The target was an S-protein homolog from Cucurbita, possibly a single domain of the full protein: MIINSCFAQSDSSLIDQFSNWEVDIVNDLKDSTLVAHCKSKDDDLGEHVIKPGDKYFWKFHENVLQTTLYWCNFSSKRGQASGQVFWPEKSHWLSDRCNRNTCIWVAKDDGISIRLGVFGLYELVYPWK

The starting binder was a minibinder of 85 residues: MTEEERREKLIDAMLKFIEKLFKVQIENGEEPQISLEDAKEALKKLNGDEPYIHKFDVQFRVAVRTYKDEELIEALKEFEELLKQ

Co-folded model of the target and the binder:
């Protein structure tokens, strides 16, 4: 997914983009695998072992009811973390941070961060415990 | 100040912030995904659409917290003052 207009959703497929989503779980740890187990109410995506530098991702369609929620458990050499990685929202928290219907969650030394926009910025959301 | 003048100053403040951000990122061994010329063209295309302006404020605040750079802090203040008007 390349954003030639780095700040804008610019074409007629915008409605499809609101309905079609992707969540990425990226392992940015250099010295540990990341184990991610993600699920929604209806789909258990299973446990995935993600090597340093690799990612696990899935795509899904969010219906007009906007009830889709994915929750993940994360485990690494740094400890454990868990939380929601996609949720029905009445605020703009996810949409302010995700890029064109792709939400990128990144395991770093301090926990699970979300990557913001096209500037390569990170915000820690779920610290390792 | 006219709305057109405010909008132009707002875009200029955003570009000023992005320029400083890219400089800081390069100094930290990071690689910006786009050029300043591409950023300028994209911002002109947005023509100050308010939903996207709010999104950049969120990101700019995260950038300031990340790098704690004095020039970024000052550029953020200038941008947010224009955003409030």
């Amino acid at each position: 997914m390349i954003i030639n207009s780095c700040f804008a959703q610019s074409d007629s497929s915008l409605i499809d983009q609101f309905s079609n989503w992707e969540v990425d779980i990226v392992n940015d740890l250099k010295d540990s695998t990341l184990v991610a187990h993600c699920k929604s109410k209806d789909d258990d995506l299973g446990e995935h072992v993600i090597k340093p530098g690799d990612k696990y991702f899935w795509k899904f369609h969010e219906n007009v009811l906007q009830t889709t929620l994915y929750w993940c458990n994360f485990s690494s050499k740094r400890g454990q973390a868990s939380g929601q990685v996609f949720w029905p929202e009445k605020s703009h928290w996810l949409s302010d941070r995700c890029n064109r219907n792709t939400c990128i969650w990144v395991a770093k030394d301090d926990g699970i961060s979300i990557r913001l926009g096209v500037f390569g910025l990170y915000e820690l959301v779920y610290p390792w415990k | 100040m006219t709305e057109e003048e405010r909008r132009e100053k707002l875009i200029d403040a955003m570009l000023k912030f992005i320029e400083k951000l890219f400089k800081v990122q390069i100094e930290n061994g990071e690689e910006p995904q786009i050029s300043l010329e591409d950023a300028k063209e994209a911002l002109k295309k947005l023509n100050g659409d308010e939903p996207y302006i709010h999104k950049f404020d969120v990101q700019f605040r995260v950038a300031v917290r990340t790098y704690k750079d004095e020039e970024l802090i000052e550029a953020l203040k200038e941008f947010e003052e224009l955003l409030k008007q």

At the outset, helices 1 and 3 of the binder closed around the target's F119, an exposed aromatic residue in a loop. Helix 3 also reached the target's D96, C98, L116, L121 and E123, while helix 2 and the loop before it leaned on the target's F7. The site was therefore a greasy centre with charged residues at its rim.

Every structure and every effect reported here was computed by a model that predicts complexes and scores their interfaces; nothing was measured. Each variant was built on the template, the best design so far, and replaced it only if computed binding improved.

## Variant 1

The mutations were L to Q at position 21, F to D at position 56 and T to V at position 66. In the template, L21 on helix 1 packed against the target's F119, F56 on helix 3 lay between F7 and F119, and T66 only grazed Y122. Computed binding went down sharply, and the template stood. The model no longer placed the binder with any confidence, so no new contacts could be read. A likely reason is that polar Q and charged D suited the aromatic surface poorly.

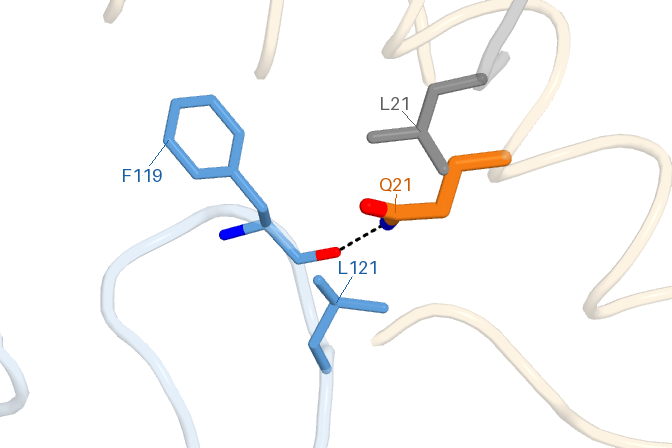
L to Q at position 21, with the old side chain in gray, the new one in orange and the target's F119 and L121 in blue. These views use one predicted model apiece and draw its polar contacts as dashes; the text counts only contacts that most of the models share.

## Variant 2

Three helix positions changed: A to Q at 42, K to A at 55 and A to E at 63. A42 had rested on the target's F7 and A63 on its L121, while K55 had packed along D96 and hydrogen-bonded to the backbone of C98. The set was expected to hurt binding badly, and it was dropped. Again no reliable complex was predicted. The loss of a positive charge beside D96 and the arrival of a negative one against L121 may both have contributed.

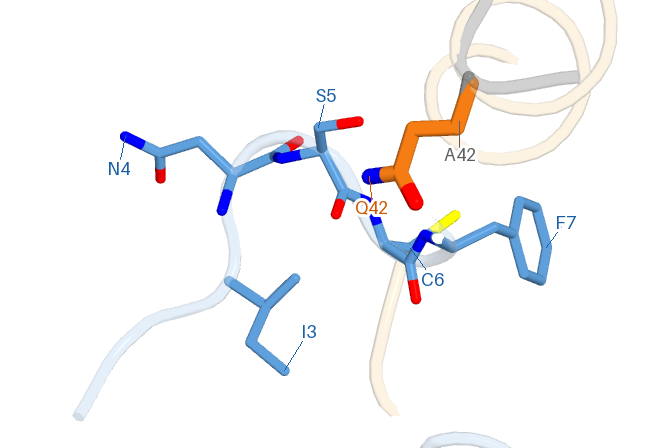
A to Q at position 42, laid onto the earlier design's pose, near the target's I3, N4, S5, C6 and F7.

## Variant 3

This variant combined R to A at position 7, A to L at position 42 and Q to A at position 59. R7 had no steady partner, A42 packed on the target's F7, and Q59 lay against L116 and F119. Computed binding barely moved, and the template was kept. L42 still covered F7, A59 made only light contact with L116 and L121, and the binder's Q33 now packed on G120 while F60 came off F119. Small gains and losses probably offset one another.

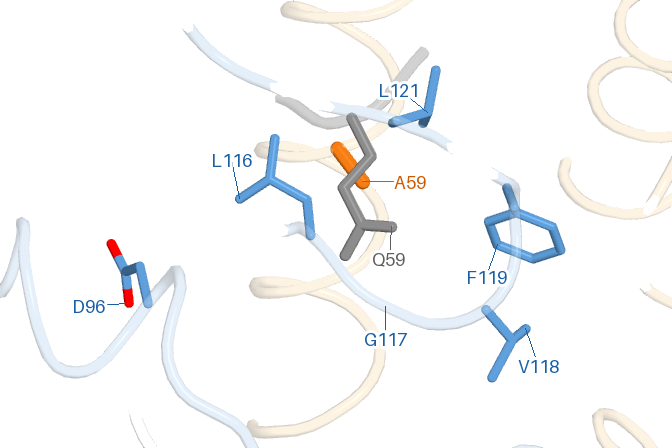
Q to A at position 59, with the target's D96, L116, G117, V118, F119 and L121.

## Variant 4

Two helix 3 residues were replaced, Y to L at position 52 and H to K at position 54. Y52 had brushed the target's F7, A8 and Q9, and H54 had come only loosely near D96. No real change in binding was predicted, so neither mutation was carried forward. L52 kept a faint touch on F7 and A8. K54 found no lasting partner despite its charge, perhaps because it did not settle against D96.

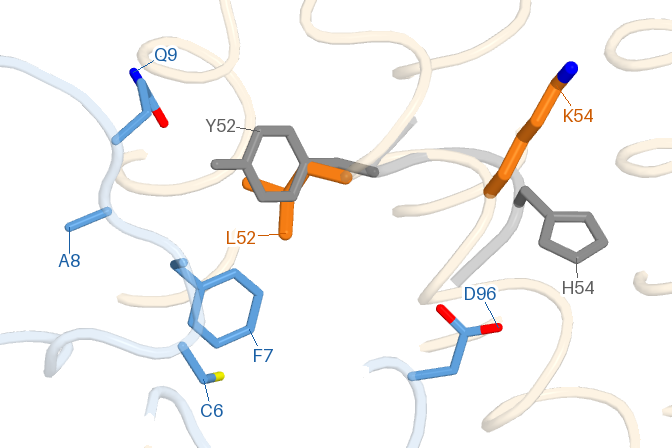
Y to L at position 52 and H to K at position 54, with the target's C6, F7, A8, Q9 and D96.

## Variant 5

L to V at position 21 was paired with Q to E at position 33. L21 packed on the target's F119; Q33, in the loop after helix 1, lightly met R115 and V118. Computed binding held level, leaving the template in place. V21 stayed on F119, and E33 formed a salt bridge with R115 while packing on F119 and G120. Elsewhere, F56 moved from F119 to V118 and A63 left L121, which may be why the new charge pair brought no net gain.

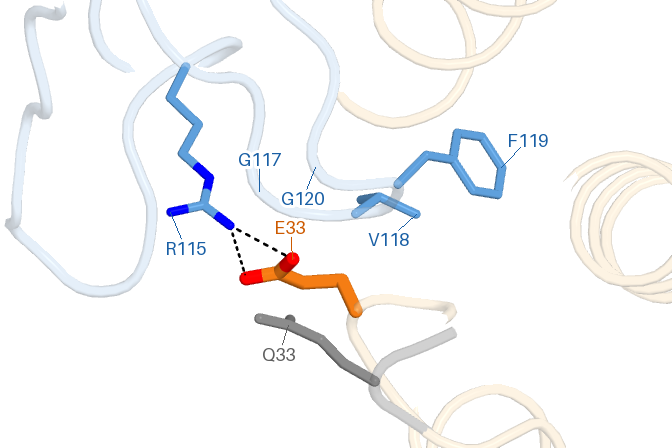
Q to E at position 33, with the old binder laid onto the new pose, beside the target's R115, G117, V118, F119 and G120.

## Variant 6

Here the mutations were Q to R at position 25 and Q to L at position 33. The side chain of Q25 hydrogen-bonded to the backbone of the target's F119, and Q33 had its light contacts with R115 and V118. The pair was expected to hurt binding, and the template was retained. R25 preserved the hydrogen bond and L33 packed on V118, F119 and G120, but L21 lost its hold on F119. That loss may explain the drop, though the two mutations were not separated.

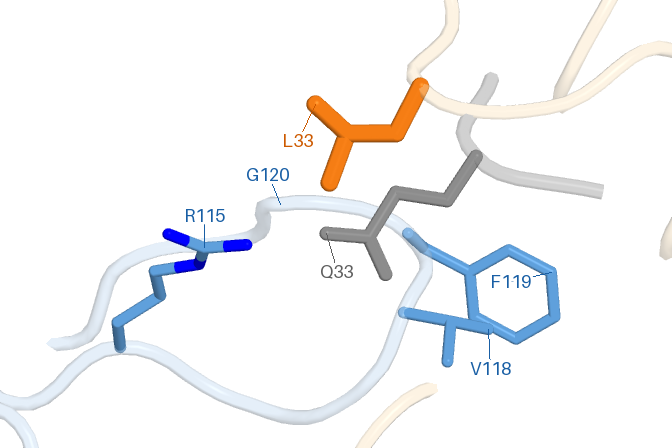
Q to L at position 33, with the target's R115, V118, F119 and G120.

## Variant 7

On helix 3, F to V at position 60 was joined by A to R at position 63. F60 packed on the target's F119 and A63 on its L121. Computed binding fell steeply, and both mutations were discarded. The model offered no dependable placement of the binder. A long, charged R in place of a small A beside L121 is a plausible cause, but the loss of aromatic bulk at 60 cannot be excluded.

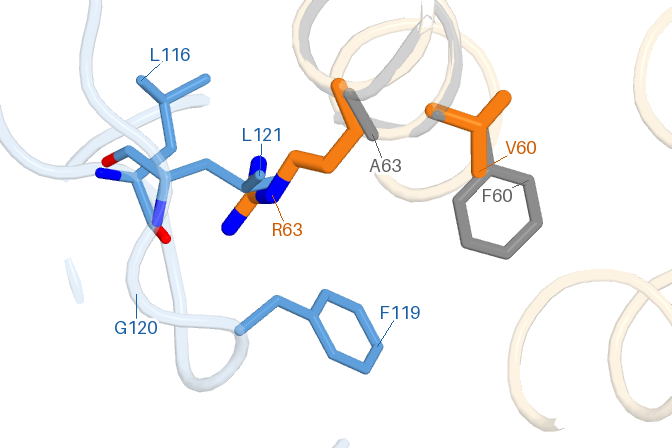
A to R at position 63 and F to V at position 60, laid onto the earlier design's pose, near the target's L116, F119, G120 and L121.

## Variant 8

The changes were M to Q at position 14, H to R at position 54 and R to K at position 61. Only H54 had been near the target, loosely beside D96; M14 and R61 had no steady contact. Computed binding went up plainly, and all three mutations passed into the template. R54 formed a salt bridge with D96, packed on D96 and H92, and hydrogen-bonded to H92. Its charge, matched to D96, is the likeliest source of the gain, though the other two changes were not tested apart.

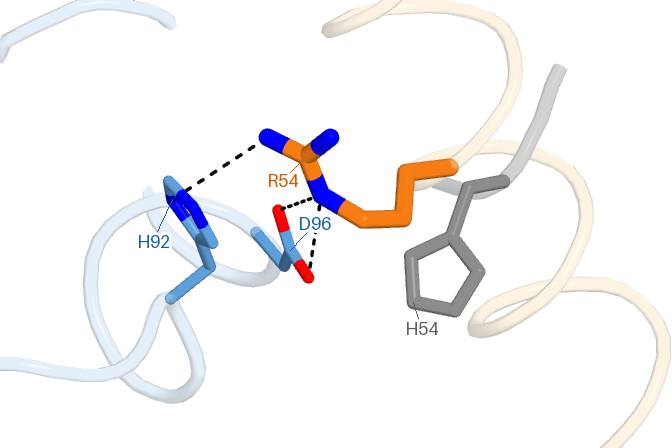
H to R at position 54, facing the target's H92 and D96.

## Variant 9

This one carried I to A at position 34, K to L at position 55 and F to L at position 56. I34 packed on the target's I3, K55 on D96 with a hydrogen bond to the backbone of C98, and F56 on F7 and F119. A large loss of binding was predicted, so the template did not change. A34 barely met I3, L55 stayed by D96 without the hydrogen bond, and L56 kept F119 but not F7. Lost polar and hydrophobic contacts together probably account for the fall.

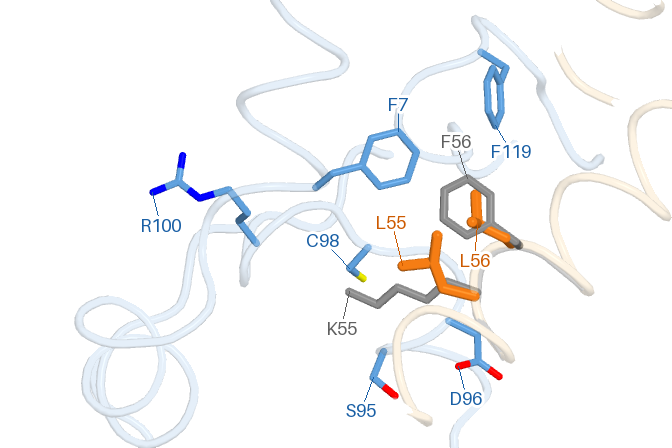
K to L at position 55 and F to L at position 56, with the target's F7, S95, D96, C98, R100 and F119.

## Variant 10

K to M at position 55 came with K to G at position 68. K55 had the same contacts with the target's D96 and C98, while K68, in the loop after helix 3, touched nothing steadily. Computed binding went down, and the template remained. The binder shifted; M55 still lay on D96 but had lost the hydrogen bond to C98, and helix 2's L46 came off F7. M has neither charge nor hydrogen-bonding ability to match K here, a probable reason for the decline.

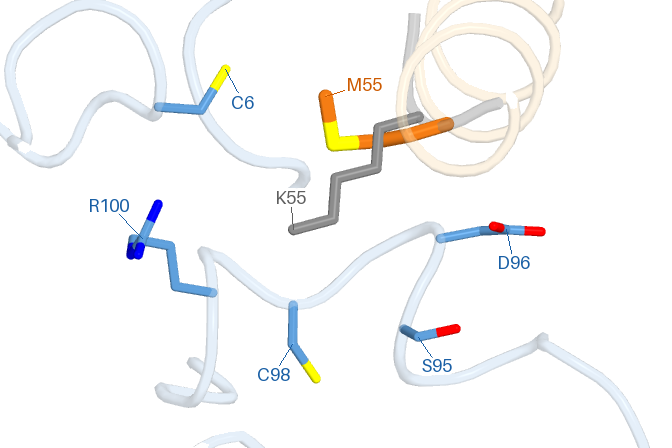
K to M at position 55, near the target's C6, S95, D96, C98 and R100.

## Variant 11

The mutations were R to T at position 54 and F to W at position 56. R54 held the target's D96 and H92, and F56 packed on F7 and F119. The variant was expected to hurt binding severely, and neither change was kept. T54 reached nothing, W56 kept only F119, and the binder moved so that A42 and L46 both left F7. The missing salt bridge is a likely factor; the larger ring at 56 may be another.

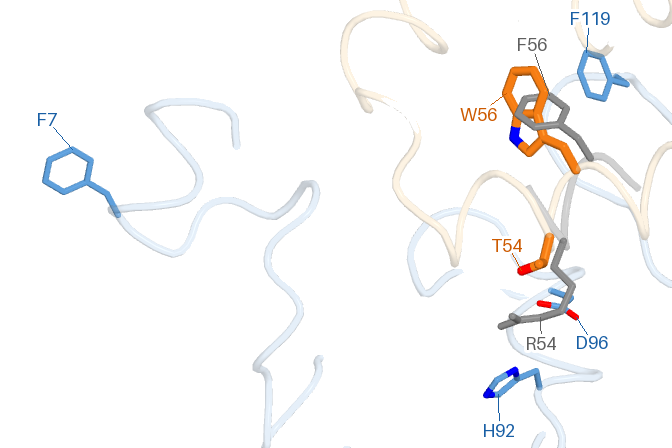
R to T at position 54 and F to W at position 56, with the target's H92, D96, F7 and F119.

## Variant 12

K to G at position 45, Y to T at position 52 and V to K at position 58 were introduced together. K45 had no steady contact, Y52 grazed the target's C6 and Q9, and V58 packed on R97. Computed binding dropped heavily, and the template was left as it was. T52 made only faint contact with A8 and S10, while K58 remained against R97. Two positive charges side by side would repel, which could explain part of the loss.

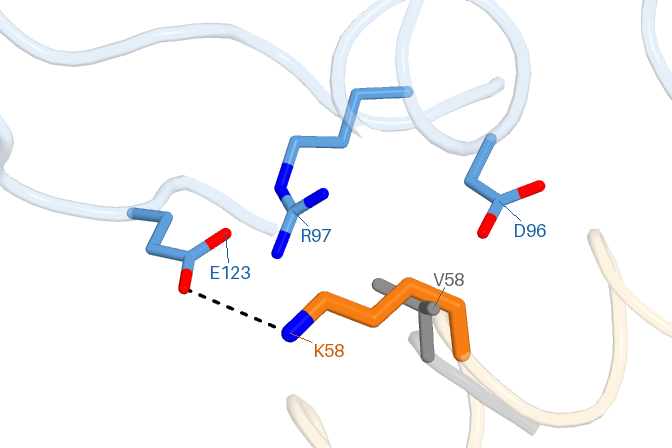
V to K at position 58, beside the target's D96, R97 and E123.

## Variant 13

Two helix 2 positions changed, A to L at 42 and L to N at 46. Both original residues packed on the target's F7. Computed binding rose clearly, and both mutations joined the template. The binder shifted away from F7: L42 now lightly touched V118 and F119, N46 faced no steady partner, and I34 moved from I3 to F119. Extra hydrophobic contact at F119 may have outweighed what was given up at F7, but the share of each mutation is unknown.

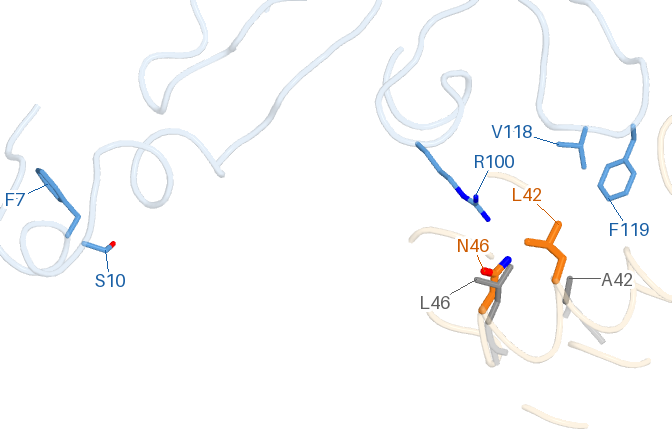
A to L at position 42 and L to N at position 46, with the target's F7, S10, R100, V118 and F119.

## Variant 14

The set was L to N at position 21, A to H at position 39 and V to I at position 58. L21 packed on the target's F119, A39 just reached it, and V58 lay on R97. Binding was predicted to suffer greatly, and the template was kept. New contacts did appear: N21 hydrogen-bonded to the backbone of F119, H39 packed on V118 and F119, and I58 spread over D96, R97 and L116. Yet F22 and I34 left F119, and R65 lost its salt bridge with E123. Polar N in a greasy contact is one possible cause.

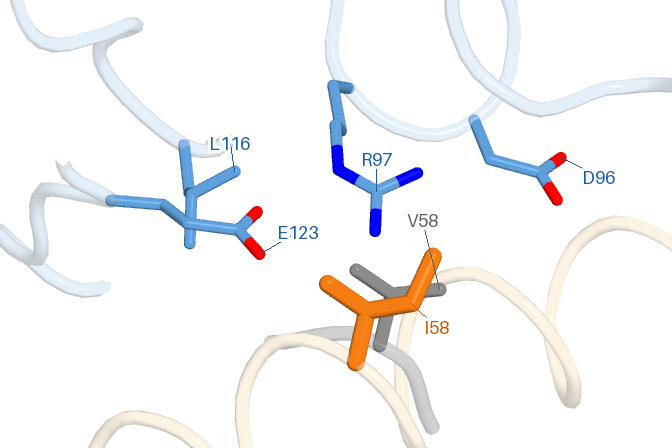
V to I at position 58, with the target's D96, R97, L116 and E123.

## Variant 15

Q to E at position 33, P to R at position 51 and D to E at position 69 were combined. Q33 skimmed the target's V118 and G120; the other two had no steady contact. Computed binding declined, so the template was not replaced. E33 made only weak contacts, with G117, V118, G120 and Y122, and R51 scarcely met D96. I34 came away from F119 as Q59 moved onto it. The contacts do not clearly explain the result.

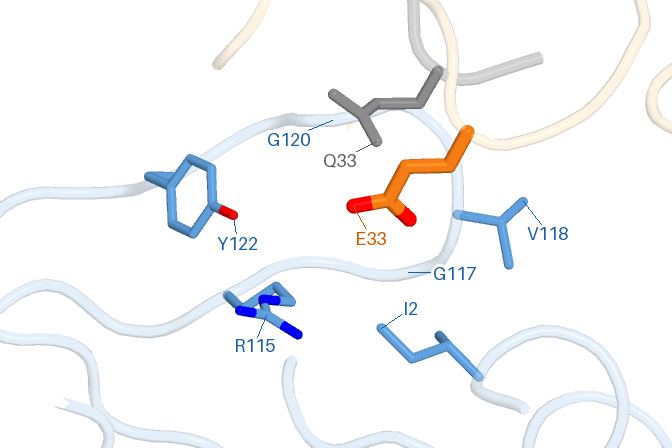
Q to E at position 33, with the target's I2, R115, G117, V118, G120 and Y122.

## Variant 16

Helix 3 received Q to D at position 59 and V to K at position 62. Q59 packed on the target's L116, and V62 on L116 and E123. A steep fall in binding was computed, and the pair was abandoned. The complex could no longer be modelled with confidence. Placing two charged side chains against L116 is the probable fault, though which one mattered more is unresolved.

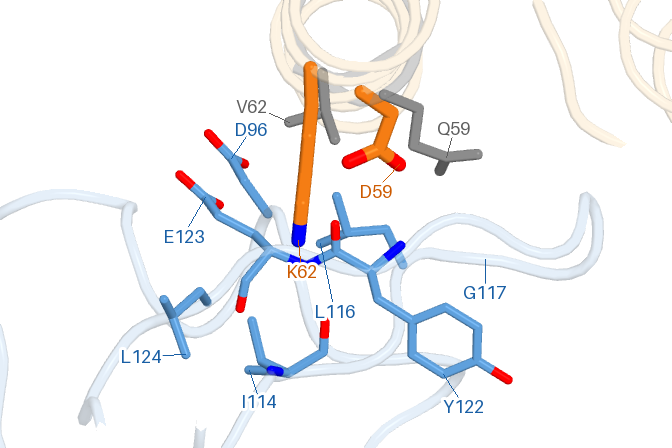
Q to D at position 59 and V to K at position 62, laid onto the earlier design's pose, near the target's D96, I114, L116, G117, Y122, E123 and L124.

## Variant 17

The mutations were D to Q at position 49, P to R at position 51 and R to K at position 65. Only R65 had a steady contact, a salt bridge with the target's E123. Computed binding was essentially unchanged, and the template carried on. K65 did not restore the bridge, and Q49 and R51 gained no lasting contacts. The E123 bridge may therefore contribute little, unless another change compensated for its loss.

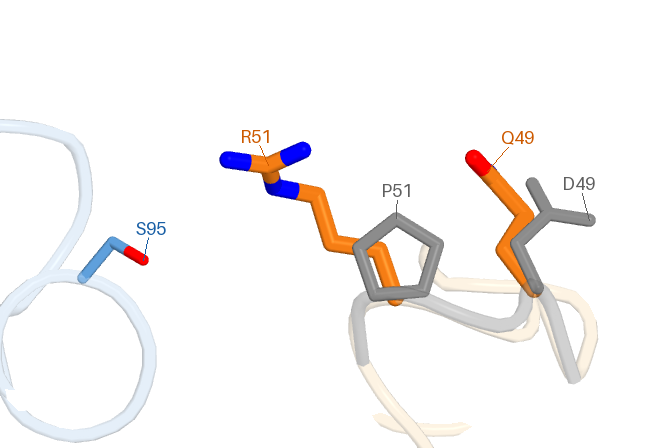
P to R at position 51 and D to Q at position 49, with the target's S95.

## Variant 18

A to V at position 39, R to G at position 54 and F to Q at position 56 were made together. A39 lightly touched the target's F119, R54 gripped D96 and H92, and F56 packed on F119. The changes were expected to hurt binding, and the template survived. V39 stayed at the edge of F119, G54 had no side chain to reach D96, and Q56 hardly met F119. K55 gained a hydrogen bond to the backbone of S95, but this probably could not replace the lost charge pair and aromatic contact.

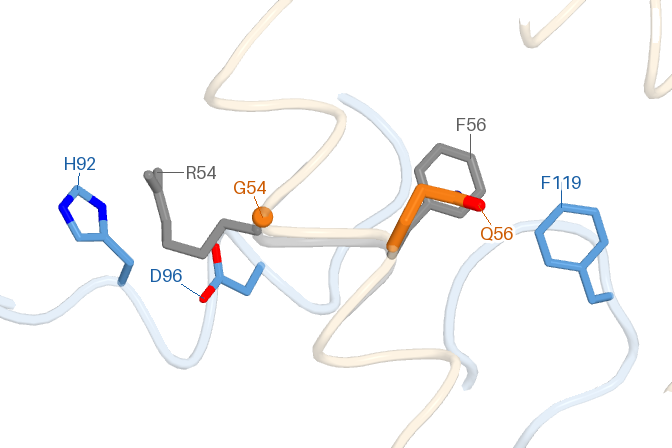
R to G at position 54 and F to Q at position 56, with the target's H92, D96 and F119.

## The final design

The best design was the template formed at variant 13, carrying Q14, L42, N46, R54 and K61. Its computed binding was far better than that of the starting binder: MTEEERREKLIDAQLKFIEKLFKVQIENGEEPQISLEDAKELLKKNNGDEPYIRKFDVQFKVAVRTYKDEELIEALKEFEELLKQ

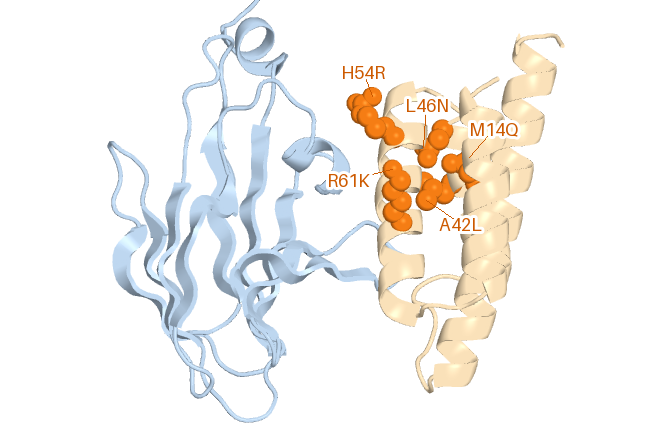
The whole final complex, with the target in pale blue, the binder in pale orange and the side chains that differ from the start as orange spheres.

## What this target wants from a binder

The predictions favor a hydrophobic cradle around the target's F119, built from the binder's I18, L21, F22, I34 and F56. At position 21, V was tolerated, while variants with Q or N fell sharply. At 56, every replacement tried (D, L, W and Q) came with a loss, always in company, so F is the safest choice.

At the rim, the target's D96 favors positive charge. R54 is the best-supported improvement, and variants that removed it lost ground. K55 is also worth keeping, since those with A, L or M there all did worse. Near R97, an added positive charge is best avoided; V58 is the safer residue, as variants with K or I there fell sharply.

Against L116 and L121, the predictions favor modest, uncharged side chains. A63 should stay small, because variants with E or R lost any confident pose, and V62 should not become K. Position 59 accepted A in a neutral variant, but D accompanied a collapse. Contact with F7 appears dispensable once I34 reaches F119, and the salt bridge from R65 to E123 seems optional. Changing Q33 to E or L never helped, even when it added contacts. Most of these mutations were tested in groups, so these lessons remain predictions about combinations as much as about single residues.